Tuning a nanobody against a clostridial nucleotidyltransferase domain

The target is a nucleotidyltransferase domain-containing protein from Clostridia.

Target sequence: MALPYTLDQLQARLIPVFSRNRVRRATLFGSYSQGKATAQSDVDLLVDSGLHGLQFFGLLEDVCSSLECKVDLTDVKDVIPNSKIDQEIQRTGVLIYEQ

Starting nanobody, numbered sequentially along the chain: EVQLVESGGGLVQPGGSLRLSCAASDYTFSLLTLGWYRQAPGKGREFVAAISRPGIILYADSVKGRFTISRDNSKNTVYLQMNSLRAEDTAVYYCAATRSVRLGWDYWGQGTQVTVSS

All structures and outcomes here are computed predictions, and none has been measured at the bench.

The first variant is P54F, in the binder's CDR2, where Pro54 has no lasting contact with the target. Predicted affinity turns out much higher, making this the running best. Phe54 lies against the target's Cys64 and Ser65, at the end of a helix, and its ring probably covers surface that proline cannot reach.

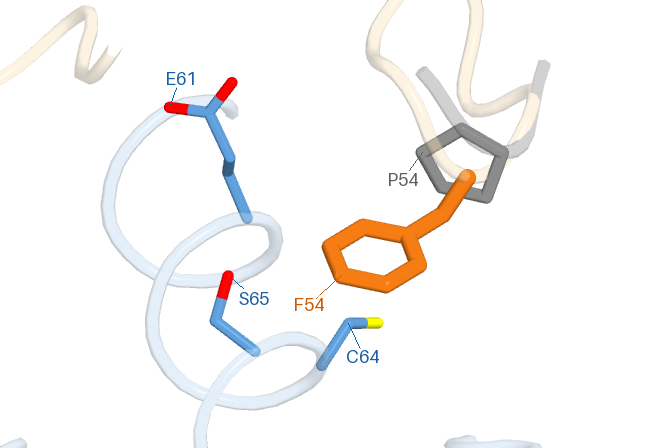
P54F near target Glu61, Cys64 and Ser65, with the old side chain in gray, the new one in orange and target residues in blue. In every panel, a dashed line is a polar contact in that particular model; the description keeps to bonds found in a majority of the models.

Next, F54R replaces that ring, and W105M replaces a CDR3 tryptophan that only grazes the target's Leu54. The pair is likely very detrimental to binding relative to the running best, and is dropped. The model cannot place this binder reliably, so there are no new contacts to read, and either swap could be responsible.

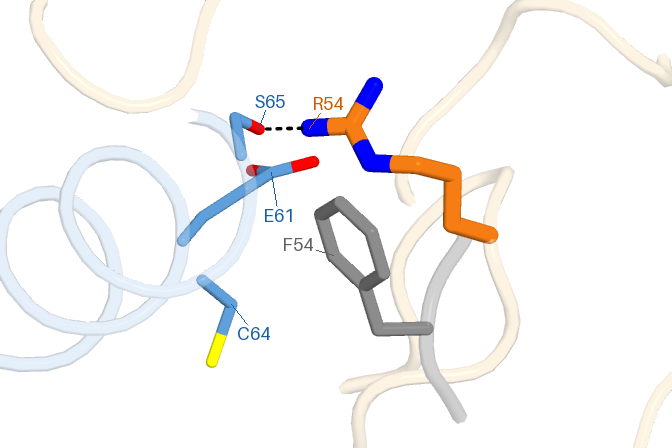
F54R beside target Glu61, Cys64 and Ser65.

F54R is then paired with S100T in CDR3. The binder's Phe54 rests on target Cys64 and Ser65, while its Ser100 just brushes Glu61 and Asp62. Binding drops sharply, per the model. Thr100 stays equally peripheral, and Arg54 touches Cys64 and hydrogen-bonds to the target backbone at Cys64 and Leu67. Both arginine variants fare badly, suggesting that these bonds are a poor substitute for an aromatic face, though neither tests F54R alone.

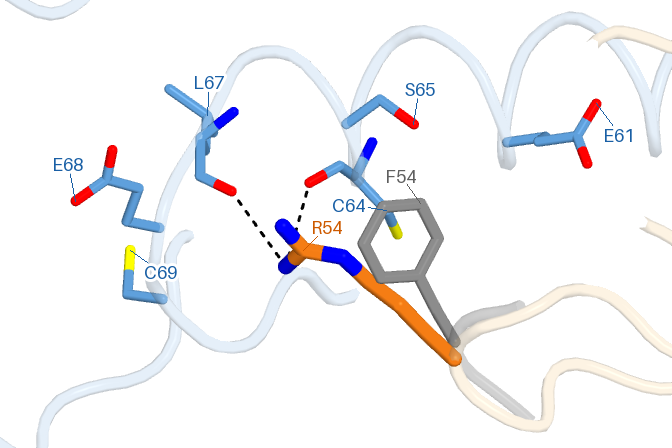
F54R with target Glu61, Cys64, Ser65 and Leu67 through Cys69.

F54H puts a smaller, more polar ring in place of the one on target Cys64 and Ser65. With it comes R102K in CDR3, where arginine forms a salt bridge to the target's Asp62 but sits near its like-charged Arg20. Predicted affinity comes out lower. His54 keeps the ring's contacts, and Lys102 keeps both charge interactions while adding a hydrogen bond to target Asn21. The binder's Ser52 now touches target Glu61, but its Val101 loses a backbone hydrogen bond to that glutamate. That loss or the less hydrophobic ring could explain the decline.

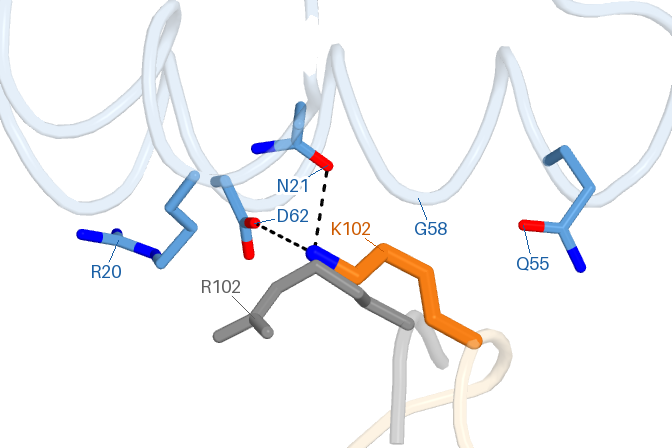
R102K among target Arg20, Asn21, Gln55, Gly58 and Asp62.

S52N changes a CDR2 serine that leans on the target's Phe57. It is likely neutral for binding, so the P54F design remains the running best. Asn52 makes the same contact, and its amide apparently fits without adding anything useful.

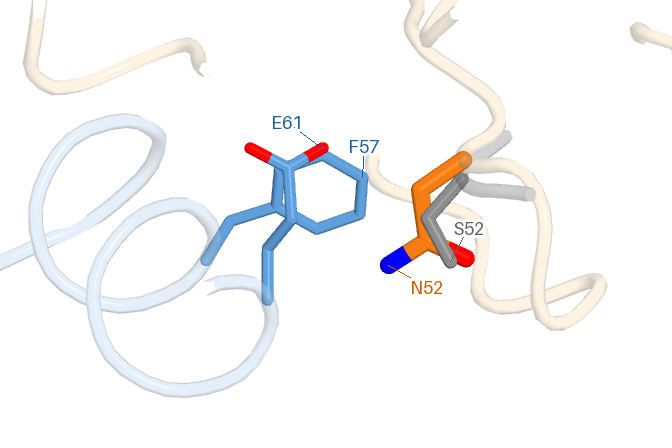
S52N next to target Phe57 and Glu61.

I51L and S52W alter CDR2 neighbors: Ile51 hardly reaches target Phe57, whereas Ser52 sits against it. Modelled binding falls steeply, and no dependable docking emerges. Tryptophan may be too bulky for a space that accepts serine or asparagine, although I51L could contribute.

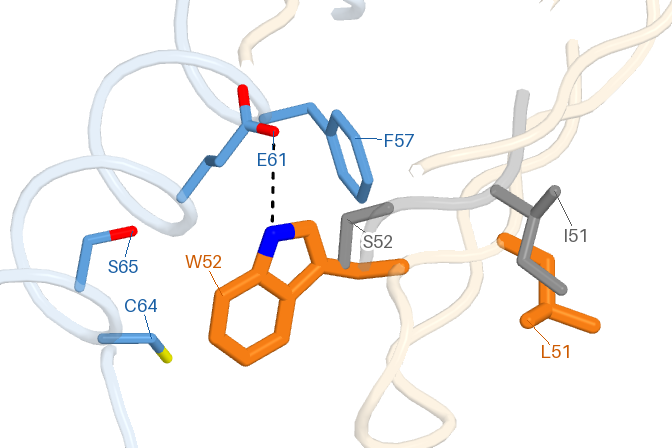
S52W and I51L near target Phe57, Glu61, Cys64 and Ser65.

T33P moves to CDR1, where Thr33 touches the target's Phe57 and hydrogen-bonds to its Glu61. Affinity following this swap is predicted to be lower. Pro33 rests against Glu61, but the hydrogen bond and the Phe57 contact are gone, as is the backbone bond from binder Val101 to Glu61. Proline has no hydrogen to donate, so the likely cost is leaving that carboxylate short of partners.

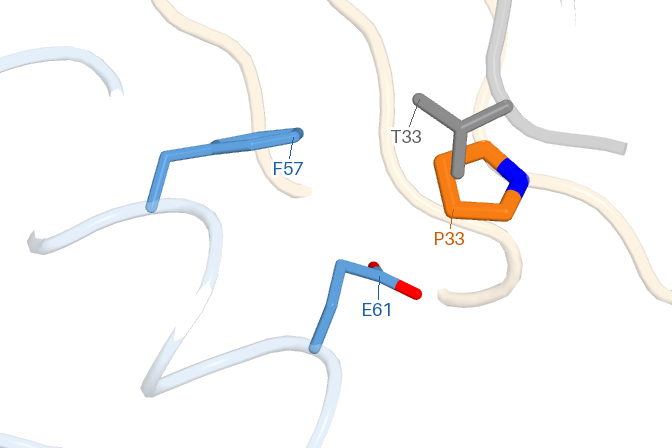
T33P with target Phe57 and Glu61.

The next variant combines I56L, at a CDR2 isoleucine lying on target Phe57 and Leu60, with L103E, at a CDR3 leucine with no persistent target contact. Together they are likely beneficial for binding, and both enter the running best. Leu56 touches the same residues, Glu103 stays clear of the target, and binder Thr33 slips off Phe57. These contacts don't explain the gain.

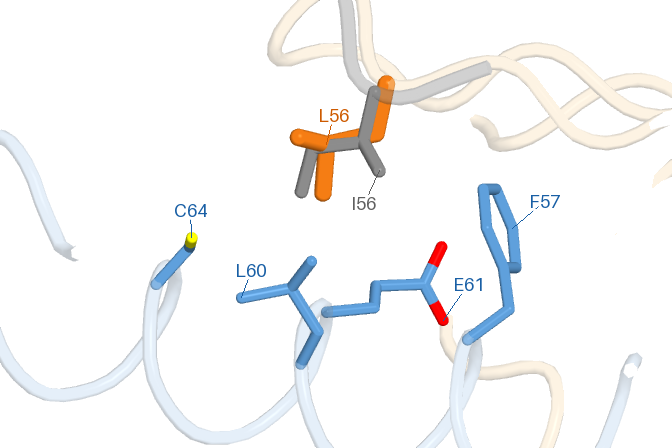
I56L near target Phe57, Leu60, Glu61 and Cys64.

L56N makes that contact with target Phe57 and Leu60 polar, and R102K accompanies it. In the current running best, binder Arg102 hydrogen-bonds to target Asn21 and Gln55 and lies against Asn21, Leu51 and Gly58. Binding rises, per the model, and both swaps carry forward. Asn56 retains leucine's contacts, while Lys102 bonds to Asn21, touches Gly58 and forms a salt bridge with Asp62. The binder's Phe54 extends onto target Glu68 and Cys69, and its Val101 leaves target Leu54 and Gly58. The binder may be settling toward the loop beyond the helix, but since R102K also appeared in a poorer variant, lysine can't simply take the credit.

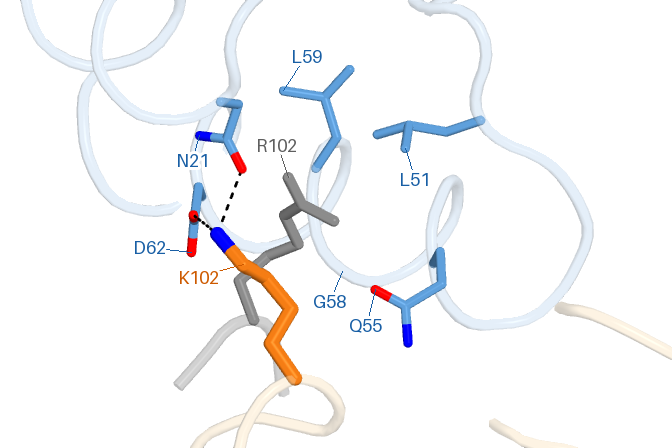
R102K among target Asn21, Leu51, Gln55, Gly58 and Asp62.

A50Y and S52K enlarge two small CDR2 residues that both sit against the target's Phe57. Predicted affinity turns out far lower, with no trustworthy binding arrangement. Crowding around Phe57 is a reasonable guess, and either side chain could cause it.

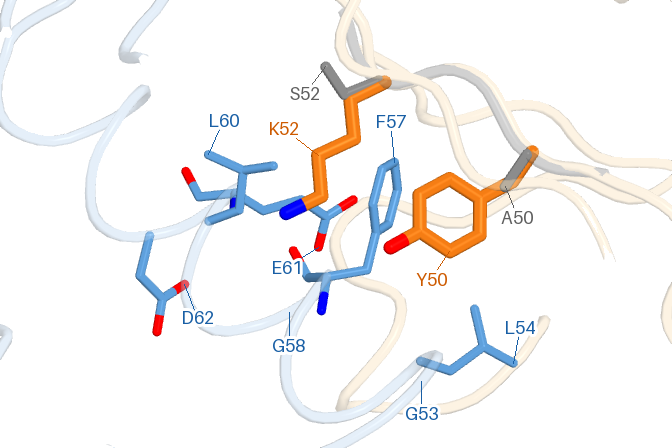
S52K and A50Y, overlaid on the earlier design's pose, near target Leu54, Phe57, Leu60 and Glu61.

S52K, again replacing the serine on target Phe57, is now combined with K102P, which removes the lysine engaging target Asn21, Gly58 and Asp62. This is likely very harmful to binding, and the binder's placement is again uncertain. Lysine may be too long for position 52, while proline cannot form the salt bridge and could distort CDR3.

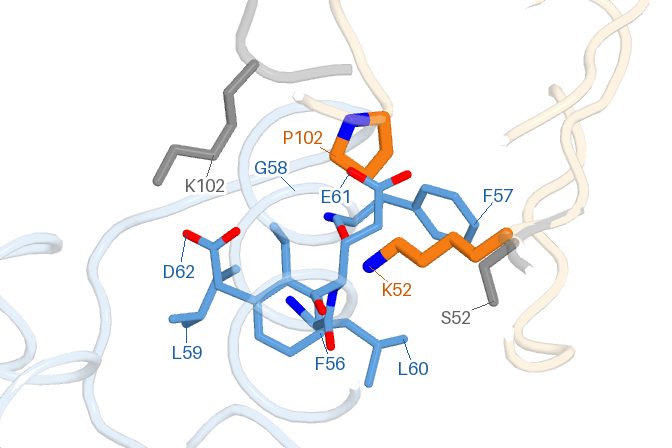
K102P and S52K, overlaid on the earlier design's pose, along the target stretch from Phe56 to Asp62.

N56I restores the starting isoleucine where binder Asn56 touches target Phe57 and Leu60. Binding drops heavily in the model, so asparagine stays. Ile56 touches the same residues, but contacts shift elsewhere. The binder's Phe54 loses target Glu68 and Cys69, its Val101 trades side-chain contact with Glu61 for target Leu54, and its Thr33 and Ser52 pick up Phe57 and Glu61, respectively. This lone swap shows that position 56 matters in the predictions, perhaps because asparagine lets CDR2 settle against the target loop.

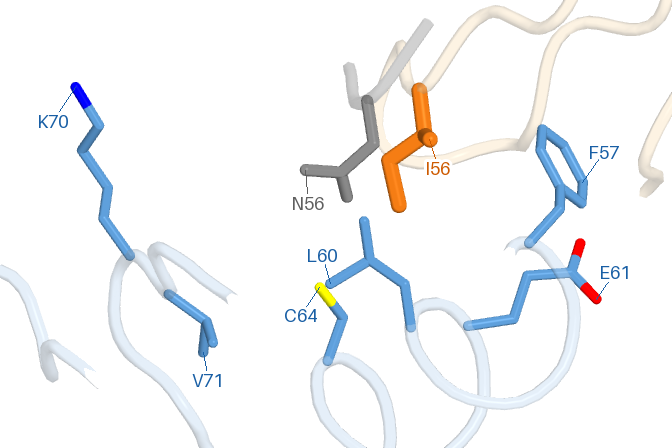
N56I with target Phe57, Leu60, Glu61, Cys64, Lys70 and Val71.

S52V and F54W both modify CDR2. Ser52 touches target Phe57, and Phe54 by now spans Cys64, Ser65, Glu68, Cys69 and Lys70. Predicted affinity turns out higher, giving a new running best. Val52 reaches Leu60 and Glu61 as well as Phe57, and Trp54 covers the same patch as phenylalanine. Binder Asn56 and Val101 leave Phe57, and Asn56 gains a hydrogen bond to the backbone of Val71, in a target strand. A compact hydrophobe and a broader ring plausibly fill the space better, though their contributions can't be separated.

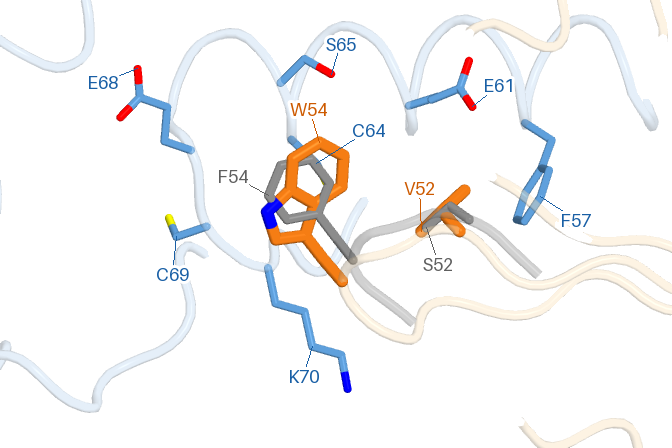
F54W and S52V with target Phe57, Glu61, Cys64, Ser65 and Glu68 through Lys70.

N56L replaces the asparagine that bonds to target Val71 and touches Leu60 and Lys70, while R99L replaces a CDR3 arginine that only skims target Glu61. The pair is likely strongly detrimental to binding, and the model finds no convincing complex. Leucine was acceptable at 56 earlier, but its side chain cannot supply the new hydrogen bond. Losing a positive charge near Glu61 may also hurt.

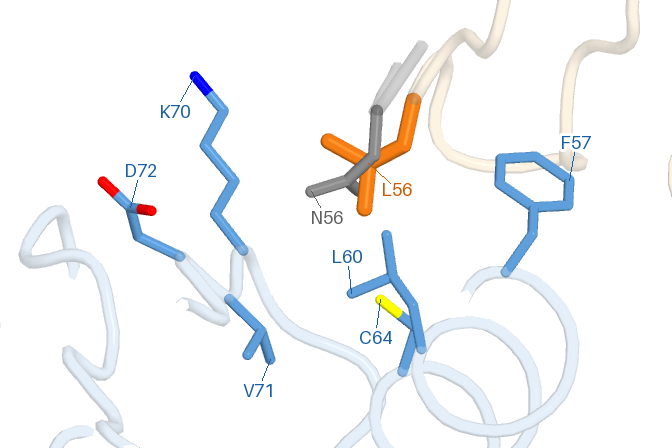
N56L near target Phe57, Leu60 and Lys70 through Asp72.

N56T changes the same Val71-bonded asparagine, alongside V101L in CDR3, where valine touches target Glu61 and bonds to it through the backbone. Modelled binding falls a long way. Thr56 keeps only Leu60. Leu101 preserves the backbone bond and spreads over target Leu54, Phe57 and Gly58, while binder Leu58 loses target Gly53. The extra hydrophobic contact may displace the binder, or simply fail to make up for the lost Val71 bond.

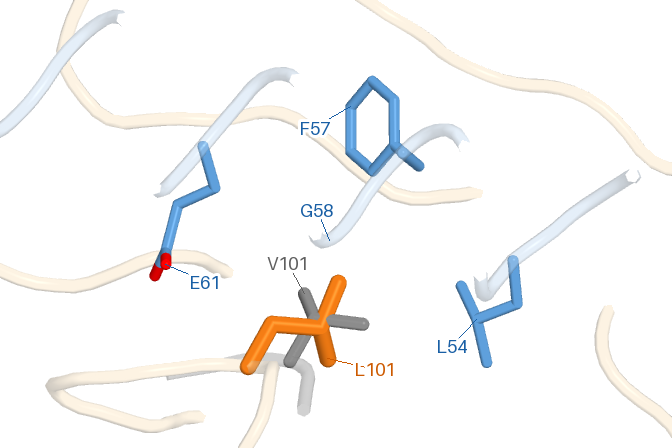
V101L with target Leu54, Phe57, Gly58 and Glu61.

L58Q alters a CDR2 leucine covering target Gly53, Leu54 and Phe57. Its partner K102I removes the lysine that bonds to target Asn21 and Asp62 and lies near Gly58 and Arg20. Predicted affinity is much lower. Gln58 retains only Phe57, and Ile102 touches Gly58 and Asp62 without any polar bond. Each swap seems mismatched, with a polar group on a greasy patch and a greasy group against an acid.

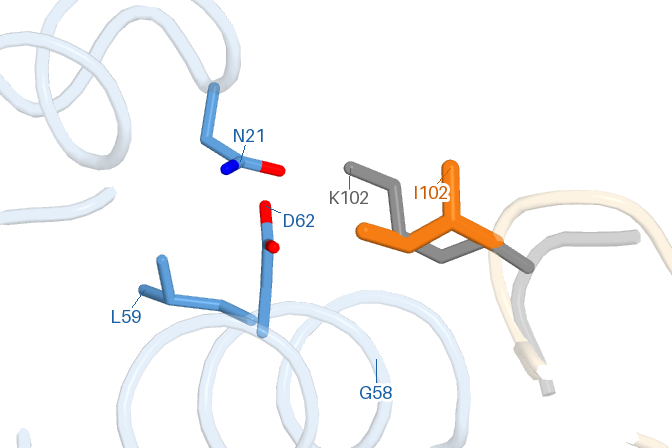
K102I among target Asn21, Gly58, Leu59 and Asp62.

V52R replaces the valine nestled against target Phe57, Leu60 and Glu61, and N56W replaces the asparagine bonded to target Val71. These are likely very damaging to binding, and no reliable complex is predicted. Both probably overfill their sites, consistent with the other variants carrying large residues at 52.

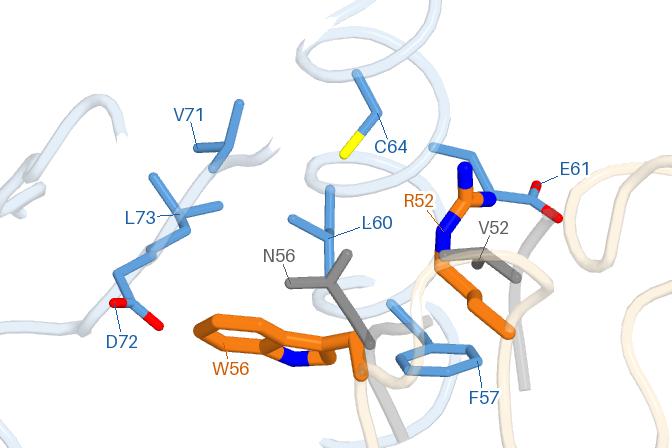
N56W and V52R near target Phe57, Leu60, Glu61, Cys64 and Val71 through Leu73.

The best design overall is the variant that introduced S52V and F54W. Relative to the start it carries S52V, P54W, I56N, R102K and L103E, and it is predicted to bind far better, with a confidently modelled interface.

Final sequence: EVQLVESGGGLVQPGGSLRLSCAASDYTFSLLTLGWYRQAPGKGREFVAAIVRWGNILYADSVKGRFTISRDNSKNTVYLQMNSLRAEDTAVYYCAATRSVKEGWDYWGQGTQVTVSS

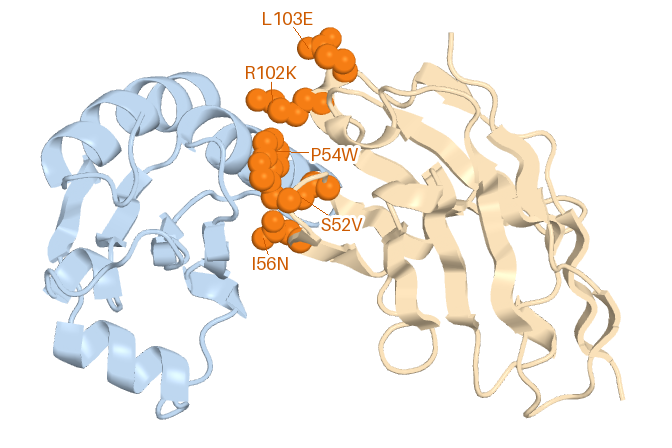
The whole final complex, with the target in pale blue, the binder in pale orange and side chains that differ from the start as orange spheres.

For this target, the predictions favor a binder that grips the helix running through Phe57, Glu61 and Cys64, with CDR2 reaching the loop and strand beyond. Binder position 54 wants a large aromatic, Phe or Trp, over target Cys64, Ser65 and the neighboring loop. Position 52 suits a compact residue such as valine, and 56 favors asparagine, which can bond to the target's Val71 backbone. The binder's Ala50, Leu58 and framework Phe47 provide nonpolar cover for target Leu54 and Phe57.

On the polar side, the predictions favor keeping binder Thr33 and the Val101 backbone bonded to target Glu61, and a positive residue at 102 near target Asp62. They disfavor proline at 33 and isoleucine in place of Asn56. On weaker evidence from paired swaps, it also looks best to avoid long or bulky residues at 50 and 52, arginine or histidine at 54, other replacements for Asn56, a polar residue at 58 and an uncharged one at 102.